A glutamate on one strand of the ATP synthase epsilon chain from Alphaproteobacteria marked this binding site, with a nanobody's CDR2 gathered around it. All structures were computed, and whether a change strengthened, weakened or preserved binding was calculated too, never measured.

Target sequence: MSAGLIKTKIISPDQEIYSGNSEMVVLPGEEGDFAAMFEHAPLITYLRAGKIEVFELDNSDKIVYFVSGGFVKVEDNICMIMVDYIKKFSDIDVKSNEEKISQLLNQVDEEKDDSLKSSLLNSIDLLKSENSFALEH

Starting nanobody: QVQLQESGGGLVQPGGSLRLSCAASGSISSIYAMGWYRQAPGKQRELVAAILSSGRTYYADSVKGRFTISRDNAKNTVYLQMNSLKPEDTAVYYCTAYLRRRGEEYWGQGTQVTVSS

A model of the two together, with the target as the first chain:
Amino acid sequence: MSAGLIKTKIISPDQEIYSGNSEMVVLPGEEGDFAAMFEHAPLITYLRAGKIEVFELDNSDKIVYFVSGGFVKVEDNICMIMVDYIKKFSDIDVKSNEEKISQLLNQVDEEKDDSLKSSLLNSIDLLKSENSFALEH
Amino acid sequence: QVQLQESGGGLVQPGGSLRLSCAASGSISSIYAMGWYRQAPGKQRELVAAILSSGRTYYADSVKGRFTISRDNAKNTVYLQMNSLKPEDTAVYYCTAYLRRRGEEYWGQGTQVTVSS
Repeated sequence: MSAGLIKTKIISPDQEIYSGNSEMVVLPGEEGDFAAMFEHAPLITYLRAGKIEVFELDNSDKIVYFVSGGFVKVEDNICMIMVDYIKKFSDIDVKSNEEKISQLLNQVDEEKDDSLKSSLLNSIDLLKSENSFALEH
Repeated sequence: QVQLQESGGGLVQPGGSLRLSCAASGSISSIYAMGWYRQAPGKQRELVAAILSSGRTYYADSVKGRFTISRDNAKNTVYLQMNSLKPEDTAVYYCTAYLRRRGEEYWGQGTQVTVSS
């Protein structure tokens, strides 16, 4: 029975992360959070870094993902979410990320190429953001 | 079309309580969900609470356990009971209604909630 549910898919370049029927999906839209639900009108919008929260009908626990950004297309009762970086909150290892941040900071100190240095700083910012969201959950 | 009328905002001390109300009128049979968003100065709008036509509720983690959303079907009104208010709850609160097939939330005008000593 799919009445009251929206089919939701979350896809990364490498794999399909989630596929299921959801009562509601809360998404970090560029202009703020919004919710995709049953019979949502057509929509295409960008996603900022933040949380995707999936609410399934027979599961009292929500499924929470951190994303670095992406976009969503809603059409014909399908919510298709495309992301570059995504991690399920249960899989985030804050201590491991802190160790990686320290290693990257050392690399930043040694790096002389501005482009490579910027790339390292972006990686650090991503890991810090991931940890921040995990600690708030 | 749906029209949303908000009330109940104001100034309150930390630890205090407020109850927001939102009455829906118009083509209300198409409403699938109602809820509350908030936006503080300099921050992104966030979904605070929602209640679906099934009766299932959603809460943002930052308000879970302190806020309760409820519905009075006879009055076509949803309420947000806000307890143990913190300065971080200061924001303009917007009532929304999600309509089937439109895919957009209809929005009220907003009501200011200020939590300050």

Numbering runs sequentially along each chain, without an antibody scheme. That glutamate, target E23, initially met binder L52, S54 and R56. CDR1 and CDR3 converged on the target loop around M37 and F38, while the framework lay against target V26, G32 and D33. Every replacement was made in the binder's parent sequence, the best design up to that point.

## Mutant 1

The I28T+L52P+R101G mutant beat the starting sequence on predicted affinity and became the parent. In CDR2, P52 kept the leucine's contact with target E23, although binder R56 lost its salt bridge there. In CDR3, G101 hydrogen-bonded through its backbone to target E39, which the arginine had only grazed. CDR1 position 28 made no lasting contact either way. The new bond may have helped, but no replacement was tested alone.

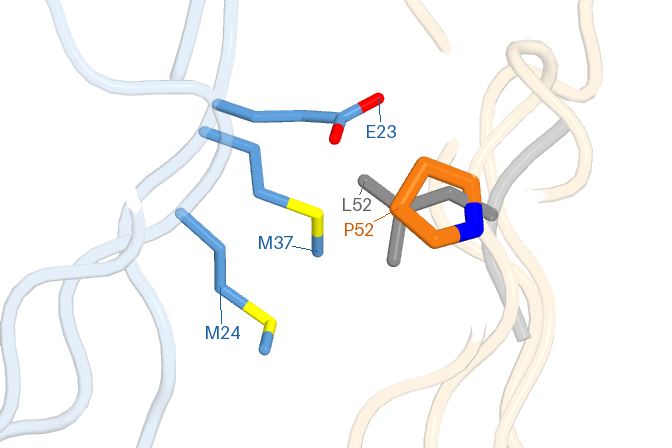
L52P near target E23, M24 and M37, with the old side chain gray, the new one orange and target residues blue. These views use one predicted model apiece and draw its polar contacts as dashes; the text goes by what most predictions agree on, which may be fewer bonds.

## Mutant 2

For A50W+S53M, the prediction was a steep decline, with no reliable complex. In CDR2, A50 had rested against target M24 and S53 had brushed target A3. Tryptophan may have been too large for the alanine's space, though the methionine could also have contributed.

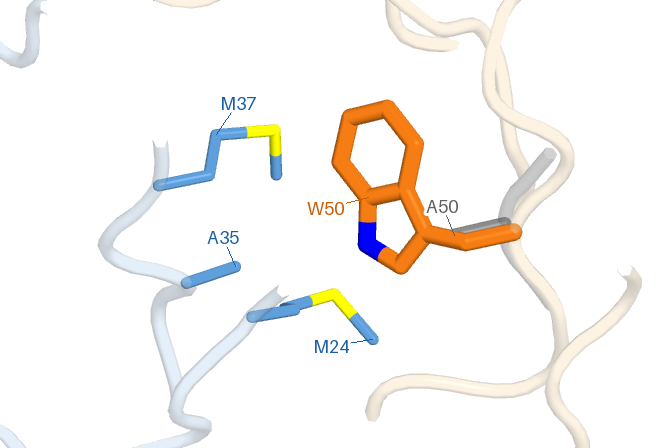
A50W with target M24, A35 and M37.

## Mutant 3

Carrying Y32K+Y98A, the binder was predicted to bind far worse and found no convincing placement. CDR1's Y32 had lain against target M37 and F38 and bonded to the G4 backbone. CDR3's Y98 had contacted target M37 and H40 while bonding to that loop's backbone. Tyrosine offers a flat ring and a hydroxyl together, a combination neither replacement could supply.

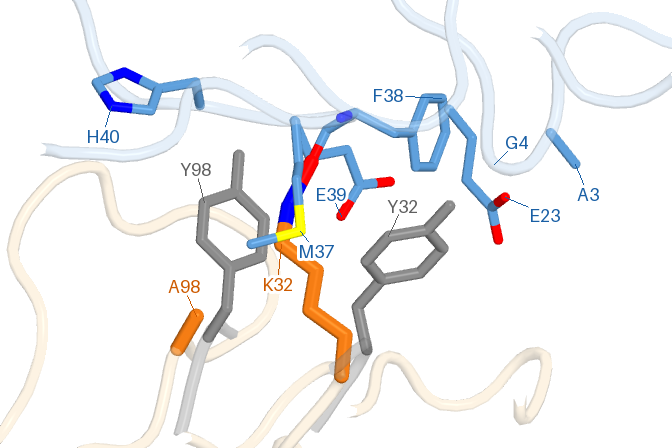
Y32K and Y98A with target G4, M37, F38 and H40.

## Mutant 4

One would expect Y58W to bind more weakly than the parent sequence. This CDR2 tyrosine had covered target E23, M24 and F55 and hydrogen-bonded to E23. Tryptophan gave up E23 and reached target V26 and E53, while binder R56 regained its salt bridge. The broader ring presumably fitted this patch less well.

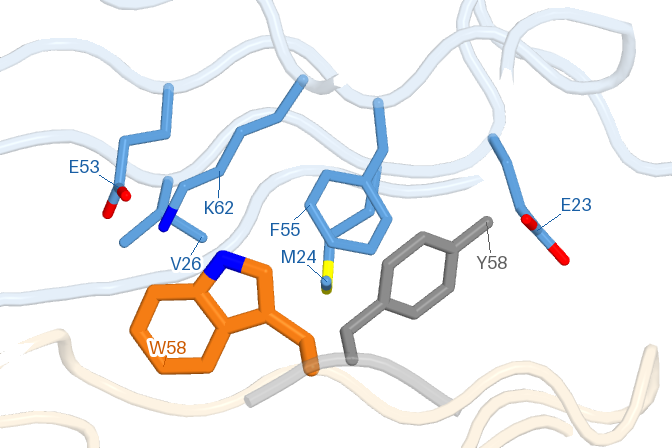
Y58W among target E23, M24, V26, E53 and F55.

## Mutant 5

With S53R+Y58F+R100D in place, the target was engaged less well in the model. F58 kept the ring contacts but lacked the hydroxyl that had bonded to target E23, and binder P52 lost touch with that glutamate. R53 and D100 found no stable partners, so no single cause stood out.

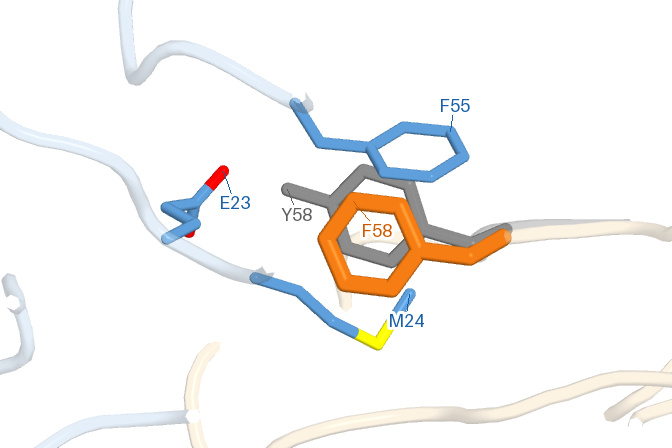
Y58F with target E23, M24 and F55.

## Mutant 6

I read S29N+S54F+G101A as a large predicted loss, with no dependable binding geometry. S29 had had no steady partner, but S54 had hydrogen-bonded to target E23 and the G101 backbone to target E39. Putting a bulky, nonpolar ring beside a carboxylate was a plausible culprit.

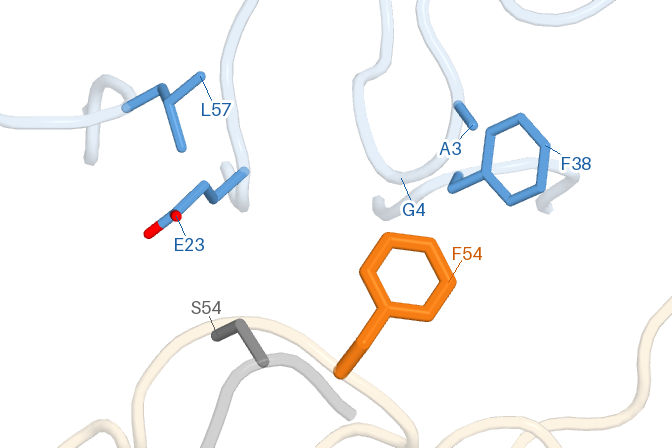
S54F near target A3, G4 and E23.

## Mutant 7

R56Y+Y98L+G101L lost heavily to the parent sequence on computed affinity, and its placement was uncertain. R56 had bonded to the backbone of target E56, L57 and N59, a job suited to arginine's long reach. Leucine also lacked the hydroxyl of Y98, so both CDR2 and CDR3 may have lost their footing.

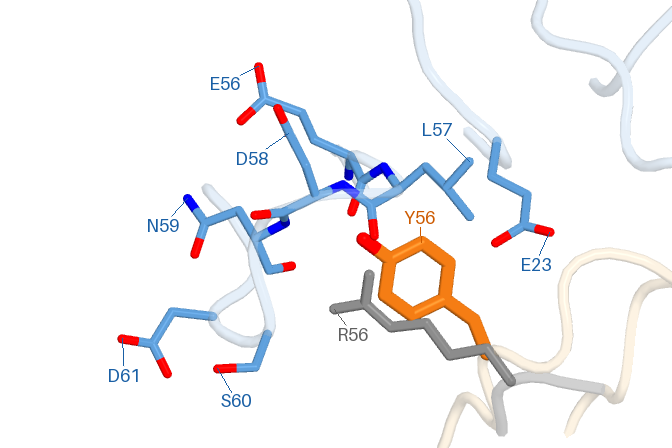
R56Y, laid onto the earlier design's pose, near target E23, E56, L57 and N59.

## Mutant 8

The forecast for Y58V+Y98G was a sharp drop, without a trustworthy complex. Glycine removed the whole side chain that had held the target's M37 loop, so this said little about valine beside target M24 and F55.

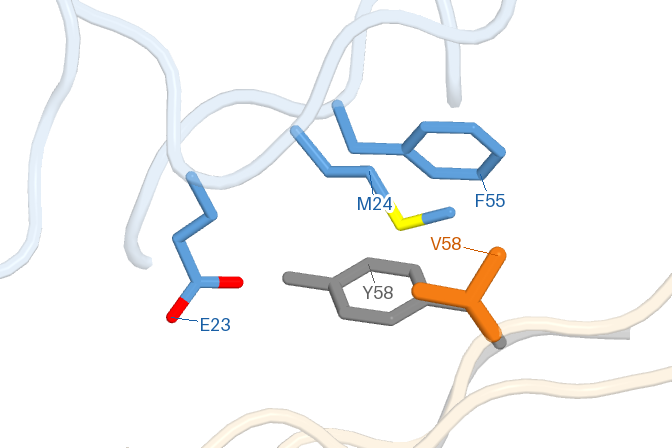
Y58V with target E23, M24 and F55.

## Mutant 9

Carrying Y58I, the binder was predicted to bind better, and this became the parent sequence. Isoleucine kept the hydrophobic contacts with target M24 and F55 but let go of E23. Binder R56 restored its salt bridge to that glutamate, S54 added a backbone bond to it, and binder D61 no longer sat near the like-charged target E53. The salt bridge had also returned in weaker mutants, so I suspect the fit of a compact, branched side chain mattered too.

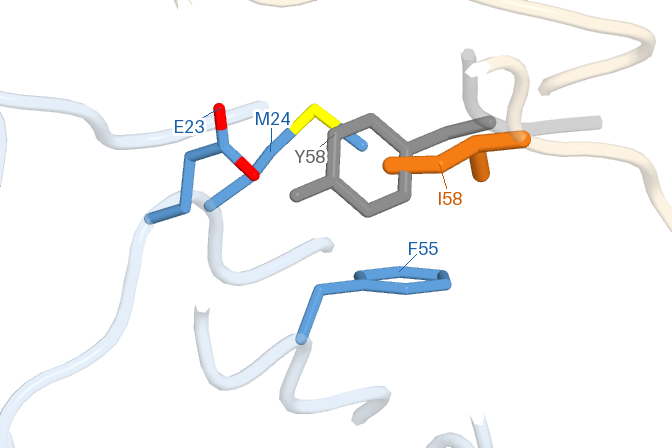
Y58I beside target E23, M24 and F55.

## Mutant 10

G103T would be expected to bind much more weakly. The CDR3 glycine had made backbone hydrogen bonds to target H40 and A41, whereas threonine only skimmed them and P42. Binder Y98 lost its bond to target F38, and new backbone bonds from binder G101 and R102 did not compensate. The loop probably needed glycine's small size or conformational freedom.

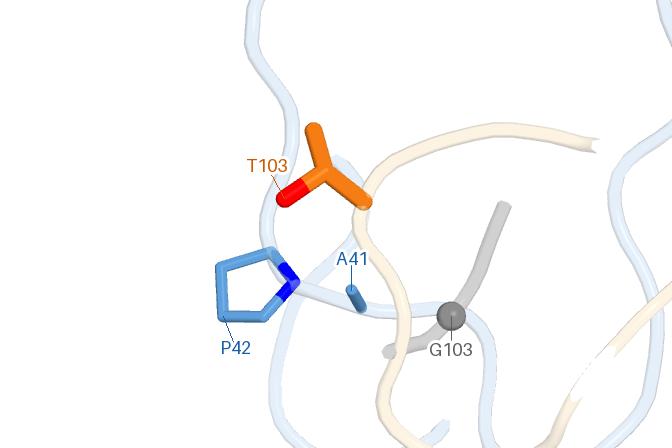
G103T near target A41 and P42, with the old binder laid onto the new pose.

## Mutant 11

With R100L+E105Q, modelled engagement improved, and both CDR3 replacements were carried forward. L100 settled against target F38, where arginine had merely brushed E39. Q105 preserved the glutamate's contact and backbone bond with target A35. Leucine against an aromatic ring was an attractive explanation, but shedding a negative charge near this acidic target might also have helped.

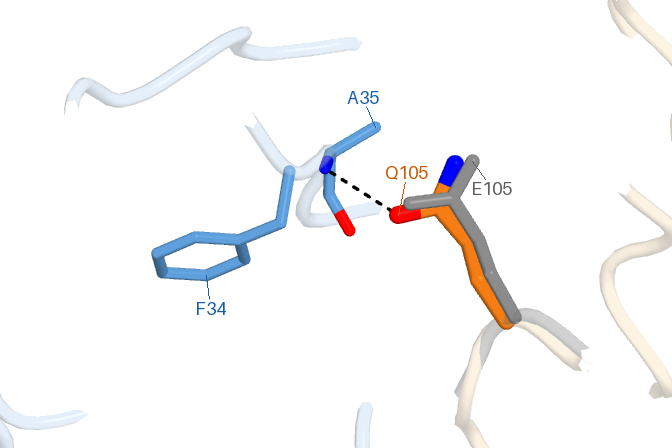
E105Q beside target F34 and A35.

## Mutant 12

As I see it, I58F+E104L+Q105E was a predicted loss for binding. F58 reached target E23 and L104 gained contact with target A41, but E105 lost the bond to target A35. Binder S54 and G103 also each gave up a backbone bond. The added hydrophobic contact apparently did not repay these losses.

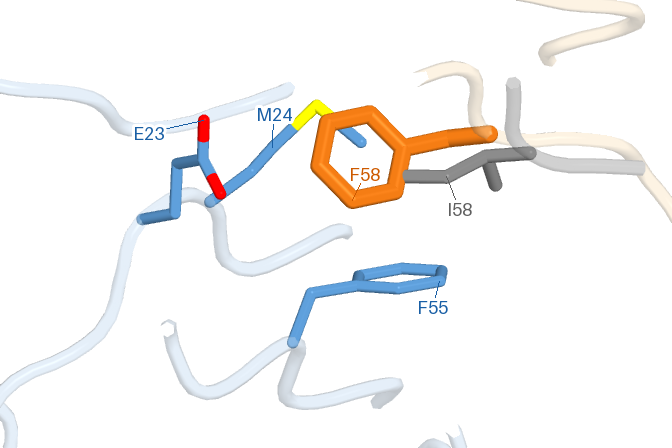
I58F with target E23, M24 and F55.

## Mutant 13

R56N fell far behind the parent sequence on predicted affinity. Asparagine still hydrogen-bonded to target E23, but the salt bridge and the backbone bonds to target E56 and N59 disappeared. As a lone replacement, it argued that this position needed both length and positive charge.

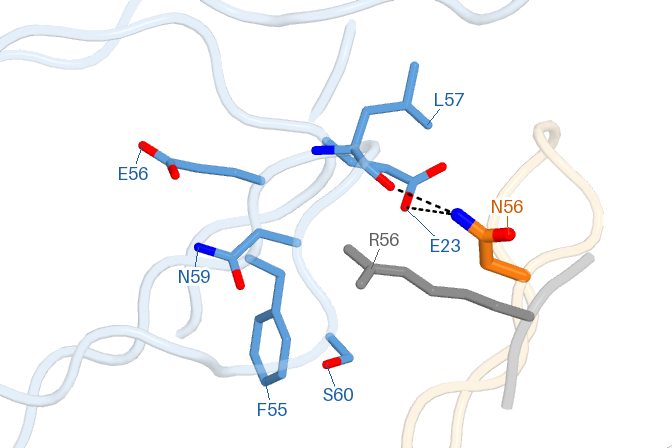
N56 in place of R56, near target E23, E56 and N59.

## Mutant 14

The calculation for Y32R+P52L+I58Y showed a severe decline and no credible arrangement. Leucine and tyrosine had both been accommodated in the starting complex. That cast suspicion on R32, which replaced a ring lying against target F38, although it was not tested alone.

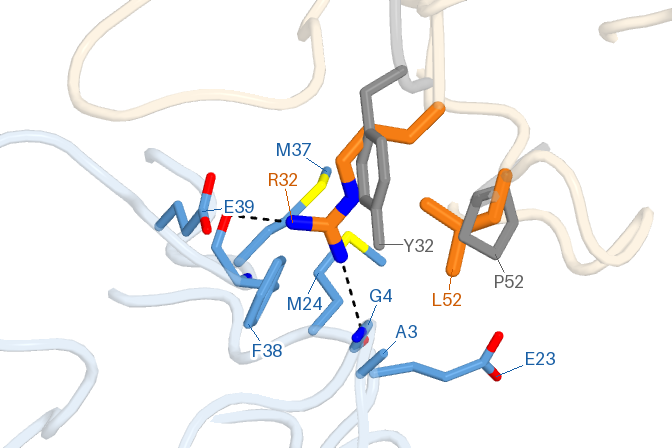
Y32R and P52L with target G4, E23, M37 and F38.

## Mutant 15

Bearing A50E+Y98R, the binder was predicted to bind far worse, with no well-defined complex. Both replacements put charge beside methionines, position 50 by target M24 and position 98 by target M37. Burying either would probably be costly.

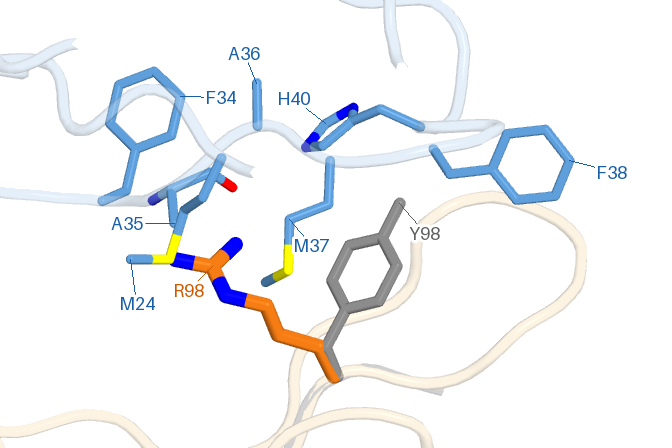
Y98R, laid onto the earlier design's pose, near target M37, F38 and H40.

## Mutant 16

One would expect much weaker binding from S54T+I58L+Q105M, which could not be placed reliably. The parent residues had held target E23, the M24 and F55 patch, and A35, respectively. Methionine lacks glutamine's amide, but the other replacements were conservative, and the contacts did not explain so large a drop.

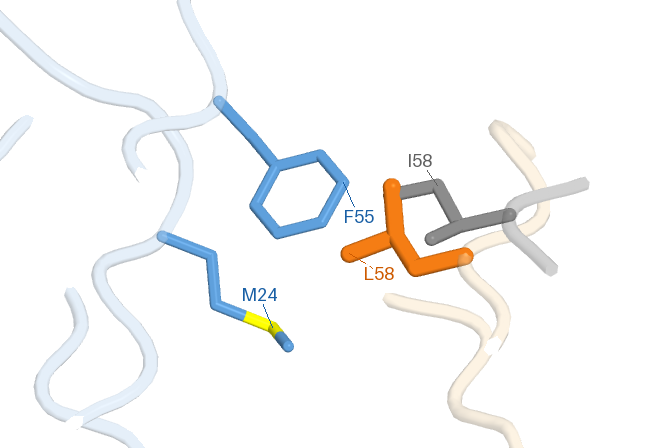
I58L beside target M24 and F55.

## Mutant 17

With Y59N+E104T, the modelled target was engaged about as well as before, and the parent sequence was kept. Binder position 59 grazed target K62 with either side chain, and T104 only brushed target H40. Both positions seemed peripheral, although binder I58 lost contact with target M24.

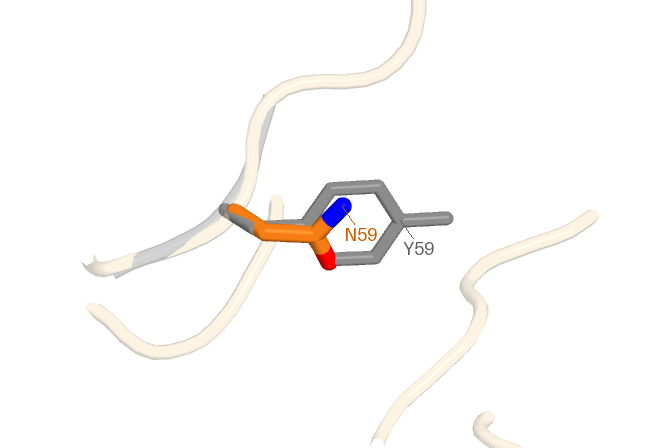
Y59N, with no target residue close enough to be drawn.

## Mutant 18

To my eye, Y32Q+S53W+R102E was a setback for predicted binding. Q32 bonded to the target F38 backbone but lost the tyrosine's ring contact and its bond to target G4. W53 and E102 hardly reached the target. Binder Y98 and G103 each lost a bond as well, suggesting a looser hold on the F38 loop.

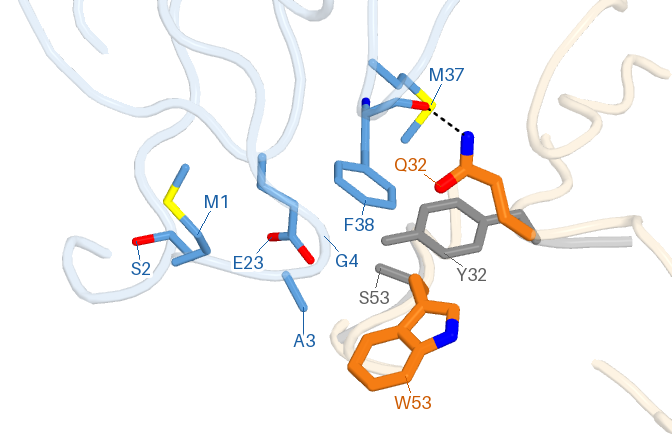
S53W and Y32Q near target G4, E23, M37 and F38.

## The final design

The best design was mutant 11, carrying I28T+L52P+Y58I+R100L+R101G+E105Q. It was predicted to bind far better than the start, with a confidently modelled interface.

Final sequence: QVQLQESGGGLVQPGGSLRLSCAASGSTSSIYAMGWYRQAPGKQRELVAAIPSSGRTIYADSVKGRFTISRDNAKNTVYLQMNSLKPEDTAVYYCTAYLLGRGEQYWGQGTQVTVSS

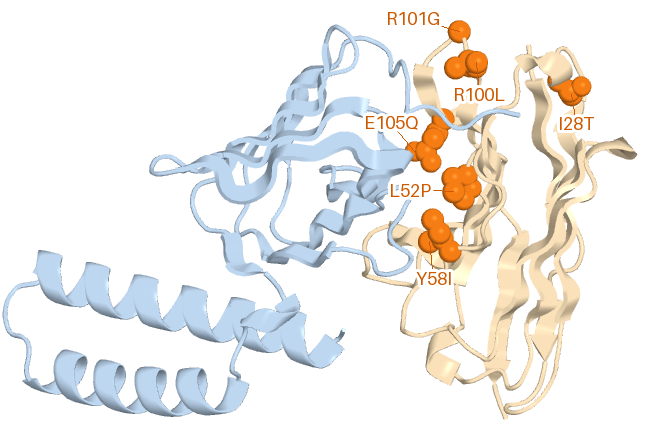
The final complex, with the target pale blue, the binder pale orange and side chains differing from the start as orange spheres.

The predictions favored a long, positive arginine at binder position 56, bridging target E23 and the nearby backbone, with a small polar serine at 54. Target M24 and F55 were best served by a compact, hydrophobic isoleucine at 58. The target loop from M37 to A41 suited tyrosines at 32 and 98 and a glycine at 103 that allowed close backbone bonding. Leucine at 100 against target F38 and glutamine at 105 against target A35 were favored as a pair.

The models argued against shortening R56, enlarging G103 or returning an aromatic ring to 58. Replacing Y32 or Y98, or adding bulk or charge at 50, always accompanied predicted losses, though only ever alongside other replacements.